A phenylalanine on a target helix sat at the heart of this site, with nonpolar strand residues on one side and polar helix residues on the other. The target was a putative fungal 3-ketoacyl-acyl carrier protein reductase, and the binder an 89-residue minibinder. Nothing was measured: structures and outcomes alike were computed.

Target sequence: MTDNNIKGRLALITGASGGIGAACARDLAIRGLHLALTYWKNKNALLDVVSKIRALTPETSKLRISIHQVDLSQVDQITRLFDEIRDHHHKHIDILVSNAGYGKRIVNIWYETTRDKIIR

Starting binder: MMSLLEALEKAEEYFKEMKKEEEEVEVGEFVLIIQAFLSGFDTEETKSMREILKELYEEFGDKYVSIDEALKWVKRLIEVAKKEEKEKS

Structure prediction before any mutation:
């Protein structure tokens, strides 16, 4: 039902190489969102996450998925992150999953209706 | 569909809601959230916003700031956006 409102949208997921971030990446991919995923030190773990996502369904195998190295303590790297995302996806972020500390934050960036919100 | 000012006002609403449950936000996460709200606007349009975010880093580094402090910085972003929108009119 809500999948029609979010298919083709773009999610940025920070700290996506394992744990909660990897689970969020999988869930949003199943819902049909394209992904921008970040890591800082463990690229191979993130590549494994991407490989597993592409193997889930025919639809997830076709998603645009970009991978970005970023140290979130550095403002210039955050700016570069968004430049890379724009260059790869050619669209704005619709959802931010910020997974940098002990918890996860989901930020709905672009609302068109209340049905556009992404809920866990 | 949103203007730059509307996007910043939504960011302000987000941090006002965060204040209900959190006392602080990491500077890097604040910047990440702001830039996510700015992601639909071109680089030249958001230049002033990005310079203000650099000033925040110069003042606080990668530490935590209170949500009230974060809101002061969002309000500054909003005031600059209002000024720039008025100058375009």

The binder's second helix lay against that phenylalanine, F82. Every mutation below was made in the binder, on the running best.

## Variant 1

In G40->N + F41->R + K54->T, loop residue F41 had packed against target W110 and made a backbone hydrogen bond to R86; the other two had only grazed the target. Introducing them brought a large decline in predicted binding. No reliable pose emerged, leaving the cause unclear.

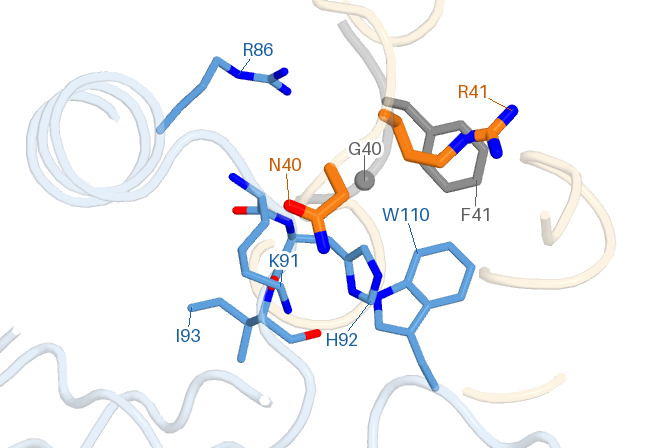
G40->N and F41->R, overlaid on the earlier pose near target R86 and W110, with old side chains gray, new ones orange and target residues blue. In every panel, a dashed line is a polar contact in that particular model; the discussion ignores those that don't recur across predictions.

## Variant 2

M1->Y + I33->A + F37->W replaced a residue skimming target W110 and two second-helix residues touching L96, V107 and I109. The set was predicted to be highly detrimental. Y1 reached W110 and W37 kept its partners, but A33 nearly lost L96, and binder E29 stopped packing against S98 and R105. The strand contact may have loosened.

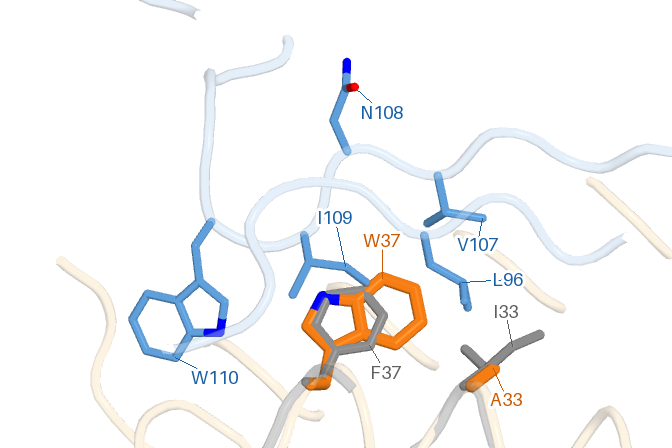
F37->W and I33->A near target L96, V107 and I109.

## Variant 3

Q35->M replaced a second-helix glutamine that hydrogen-bonded to target T79 and leaned on F82. Its predicted binding outperformed the start, making it the running best. M35 packed against both residues, while binder T43 and R50 gained a hydrogen bond and a salt bridge, respectively, to target D83. A flexible, nonpolar chain probably suited this surface better than an amide.

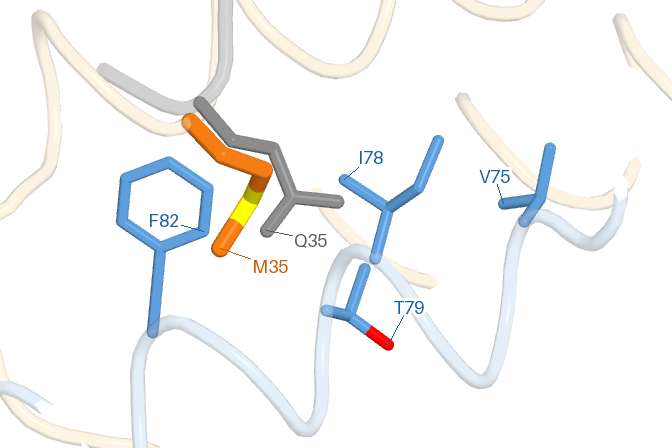
Q35->M beside target T79 and F82.

## Variant 4

In Y14->N + A36->E + Y64->F, Y14 had touched target V107, A36 had nestled against F82, L96 and I109, and Y64 had lacked a steady partner. The variant was predicted to lower affinity sharply. It had no dependable pose; burying glutamate among nonpolar residues was one plausible cause.

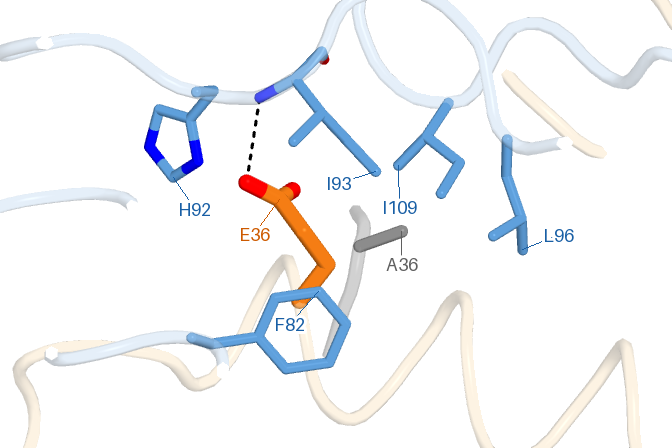
A36->E among target F82, L96 and I109.

## Variant 5

In L4->I + V31->I + F37->Y, L4 had made no lasting contact, V31 had rested on target V75 and I78, and F37 on V107 and I109. The modelled complex stayed about as strong, and the mutations were not kept. Their contacts were unchanged, suggesting room for similar, slightly larger side chains at 31 and 37.

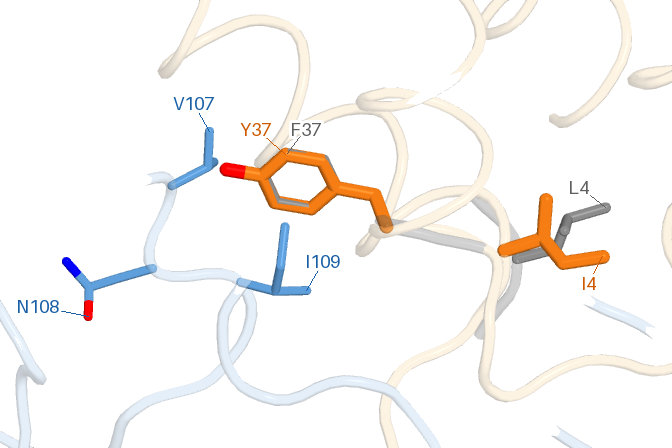
F37->Y and L4->I, with target V107 and I109.

## Variant 6

S39->K replaced a second-helix serine that touched target F82, H92 and I93 and hydrogen-bonded to the I93 backbone. Afterward, the complex showed severely impaired predicted binding. The binder adopted another pose, with K39 against target S73 and Y102. The long, charged chain probably could not fit the serine's niche.

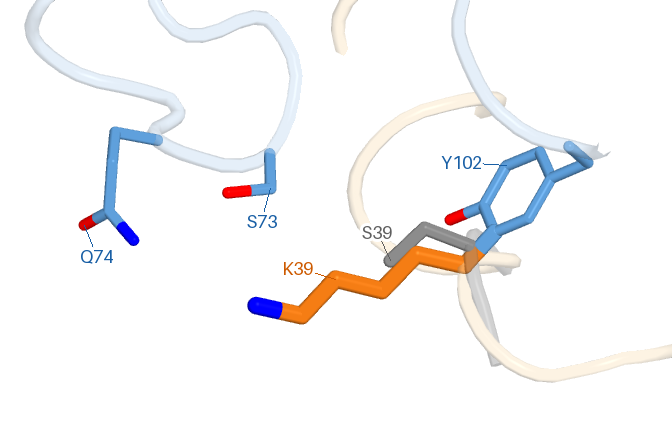
S39->K near target S73 and Y102, with the old binder overlaid on the new pose.

## Variant 7

A36->P changed only the alanine facing target F82, L96 and I109. The result was a steep decline in predicted binding, with no trustworthy pose. Proline lacks a backbone amide hydrogen and may have distorted the helix within a closely fitted patch.

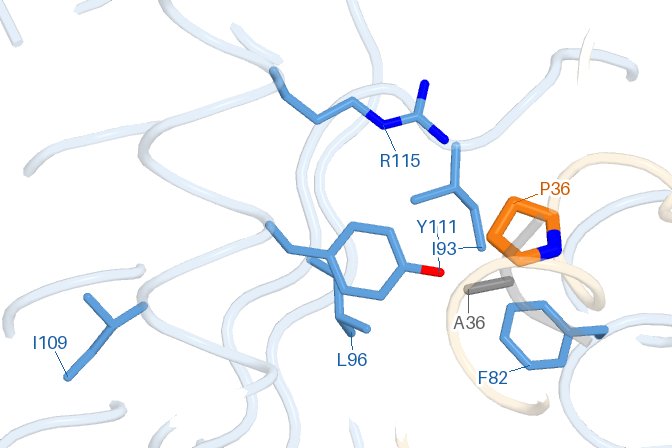
A36->P near target F82, L96 and I109.

## Variant 8

M35->Y replaced the methionine lying across target T79 and F82. It was predicted to be strongly detrimental. Y35 kept both partners, added I78 and hydrogen-bonded to T79, but binder T43 lost its bond to D83. The rigid ring may have displaced neighboring parts of the binder, though the contacts hardly explained so large a loss.

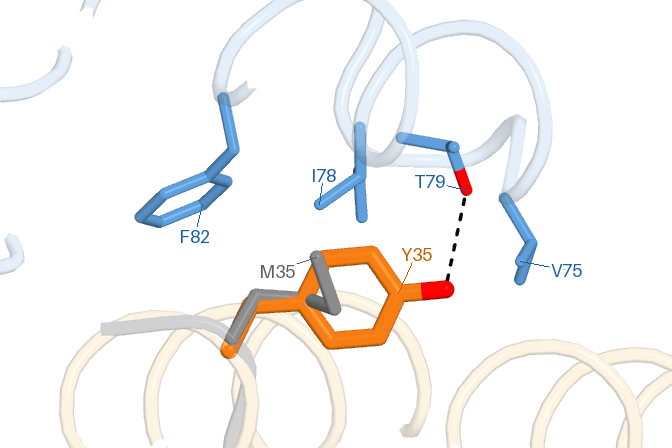
M35->Y beside target I78, T79 and F82.

## Variant 9

In M18->F + E29->Q + F37->L, M18 had touched target R105, E29 had formed a salt bridge with R105 and a hydrogen bond with S98, and F37 had covered V107 and I109. Predicted binding fell far short of the running best. No credible pose remained. Neutral glutamine cannot form that salt bridge, but its share of the loss was unknown.

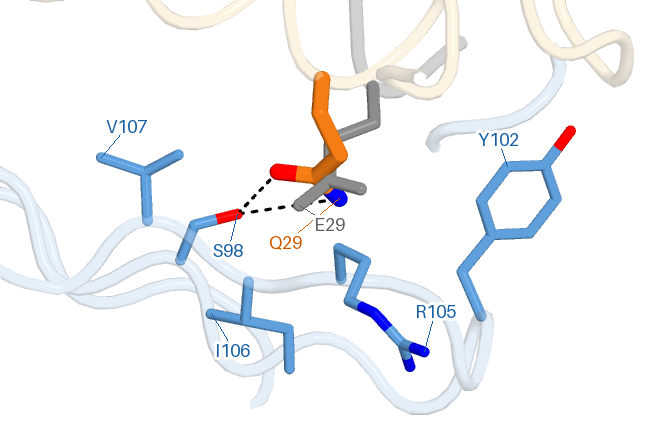
E29->Q near target S98 and R105.

## Variant 10

In I33->F + S39->E + D62->E, I33 had brushed the target's strands, S39 had bonded to the I93 backbone, and D62 had touched S73. The variant was rated as strongly affinity-lowering in the model. Its pose was unresolved; glutamate at 39, like lysine, may have been too long and charged.

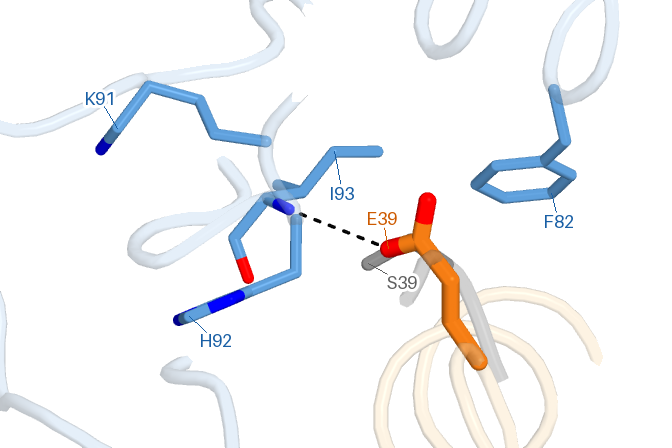
S39->E near target F82, H92 and I93.

## Variant 11

A36->Q put a neutral amide in place of the methyl group touching target F82, L96 and I109. The modelled complex weakened greatly and had no reliable pose. Since no charge was added, size or buried polarity was the likelier problem.

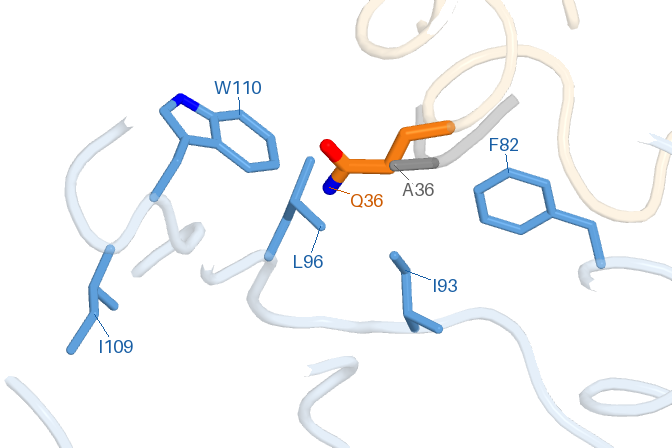
A36->Q among target F82, L96 and I109.

## Variant 12

In E22->D + S39->T + R50->E, E22 had grazed target R105, S39 had bonded to I93, and third-helix R50 had touched T79 and paired with D83. Predicted binding was badly impaired. D22 gained a salt bridge to R105 and T39 kept serine's contacts, but E50 lost the D83 pairing. Repulsion between the two acids was a reasonable suspect, although threonine's extra bulk could also have mattered.

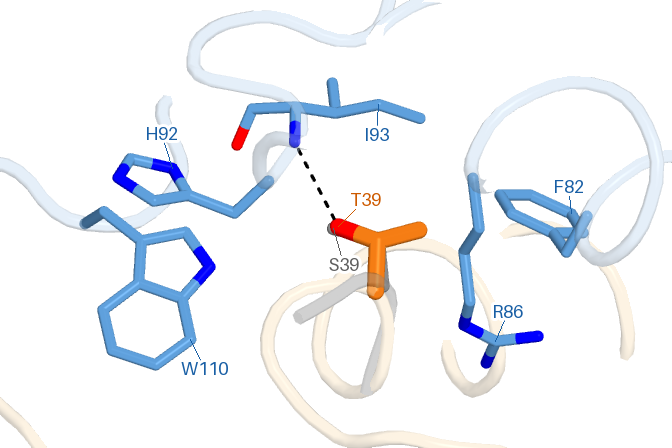
S39->T beside target F82, H92 and I93.

## Variant 13

A36->H placed a ring where alanine had met target F82, L96 and I109. It brought a large drop in predicted binding and no convincing pose. Together with the other replacements here, this suggested a tight, nonpolar space needing a small, helix-friendly residue.

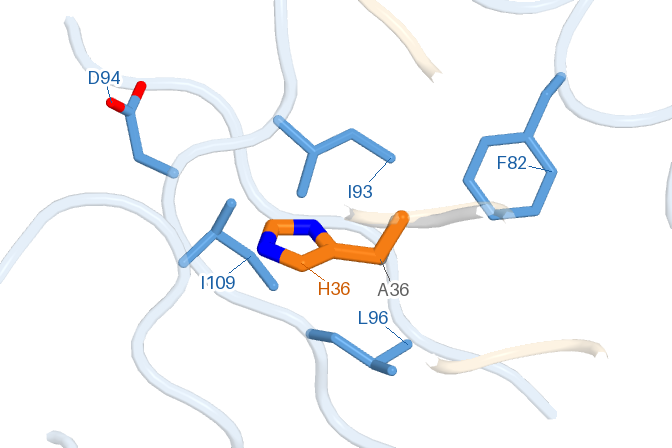
A36->H, overlaid on the earlier pose near target F82, L96 and I109.

## Variant 14

In E26->R + G28->H + D42->T, strand residue E26 had packed against target Y102, second-helix G28 had skimmed L72 and I78, and loop residue D42 had skimmed R86. The combination was predicted to be beneficial and became the running best. R26 and T42 made only glancing contact, while H28 packed against L72. Binder L32 and Y57 also engaged L72, though L32 left L96. Better coverage of that target loop may have helped, but no mutation was tested alone.

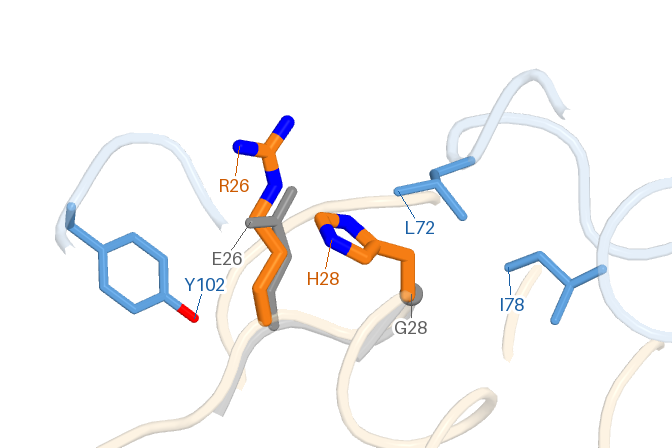
G28->H and E26->R near target L72, I78 and Y102.

## Variant 15

K10->F changed a first-helix lysine with no steady target partner. Its predicted binding paralleled the running best, which was retained. F10 found no partner either, so the ring apparently added nothing to the interface.

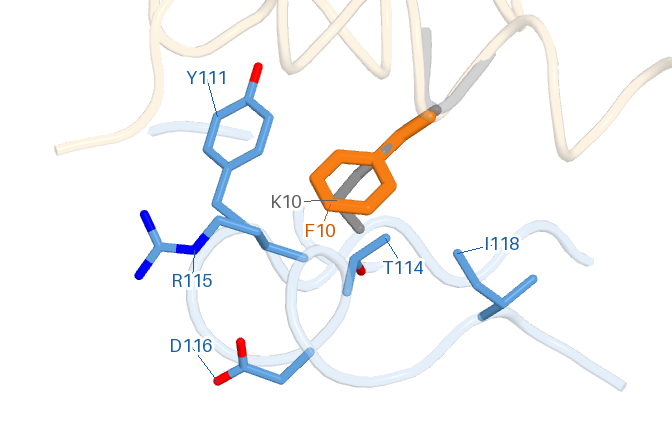
K10->F, with target Y111, T114 and R115.

## Variant 16

In L32->Y + I33->W + T43->N, L32 had touched target T14, L72, I78 and F82, I33 had touched V107, and T43 had bonded to D83. The variant was predicted to lower affinity. Both rings reached L96 and S98, and N43 switched to R86. Y32 hydrogen-bonded to S98 while binder E29 lost that bond, and H28 left L72, suggesting that the added bulk displaced useful contacts.

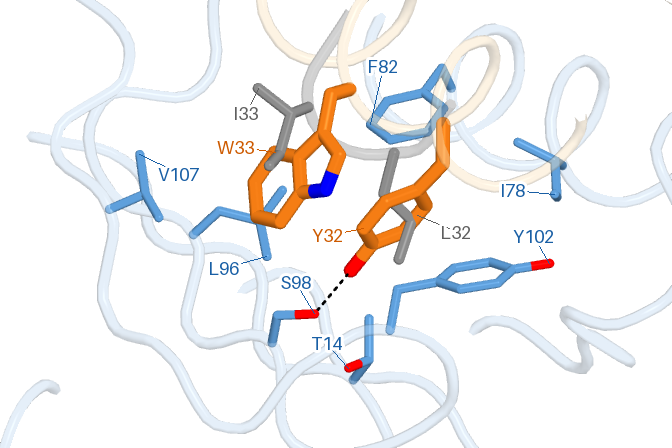
L32->Y and I33->W near target F82, L96, S98 and V107.

## Variant 17

In Y14->R + G40->N + L53->K, Y14 had packed against target R105 and V107, while G40 and L53 had grazed H92 and V75, respectively. With these changes, the modelled complex weakened. R14 bonded to the N108 backbone, N40 touched H92 and K53 bonded to T79. However, binder L32 lost T14 and I78, and M35 lost T79; the new polar bonds probably did not repay that packing.

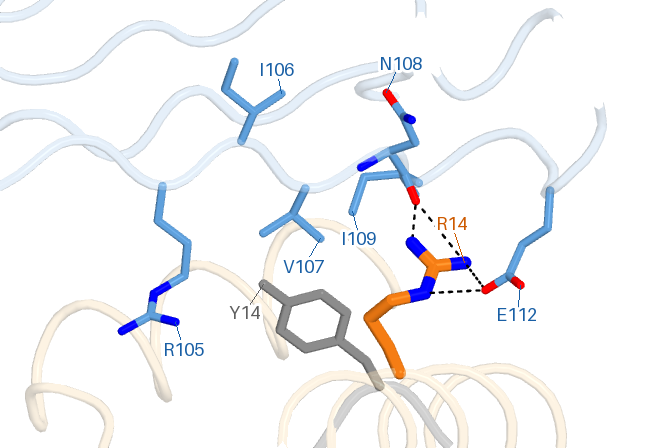
Y14->R near target R105, V107 and N108.

## Variant 18

In M2->F + R26->T + I33->Y, M2 had lacked a steady contact, R26 had brushed target Y102, and I33 had rested on V107. The complex then showed impaired predicted binding. F2 reached W110, T26 packed against Y102, and Y33 spread across L96, S98, R105 and V107. Binder E29 lost its S98 bond and its packing on R105, perhaps because changing residue 33 disturbed its seating.

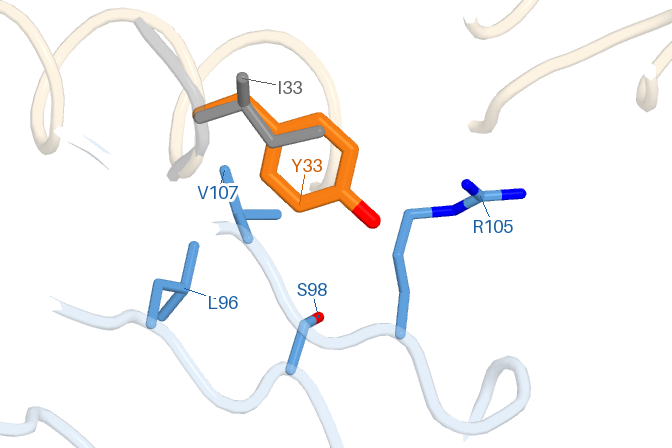
I33->Y among target L96, S98, R105 and V107.

## What this target wants

The best design was variant 14, carrying Q35->M + E26->R + G28->H + D42->T. Its modelled interface was confident, and its predicted binding far exceeded the start's.

Final binder: MMSLLEALEKAEEYFKEMKKEEEEVRVHEFVLIIMAFLSGFTTEETKSMREILKELYEEFGDKYVSIDEALKWVKRLIEVAKKEEKEKS

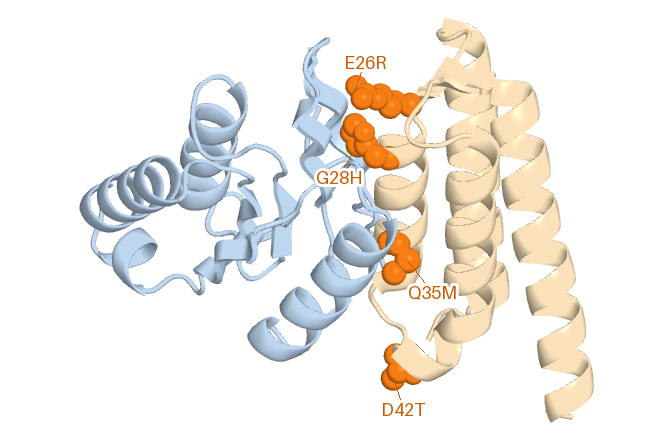
The final complex, with the target pale blue, the binder pale orange and the changed side chains as orange spheres.

The predictions favored a helix fitted closely around target F82. The clearest preferences, from single mutations, were alanine at binder position 36, flexible nonpolar methionine at 35, and small serine over lysine at 39, beside the target's I93 backbone. Binder L32, I33 and F37 supplied further nonpolar packing, and positions 31 and 37 tolerated conservative changes.

Around that core, combined mutations gave less certain support for an acid at 29 facing target R105 and S98, a positive residue at 50 and threonine at 43 facing D83, tyrosine at 14 over V107, and histidine at 28 against L72.

The predictions disfavored proline or larger polar residues at 36, long charged chains at 39, and tyrosine at 35. Aromatic rings at 32 or 33 appeared only in poorer variants: extra contacts did not reliably mean better predicted binding.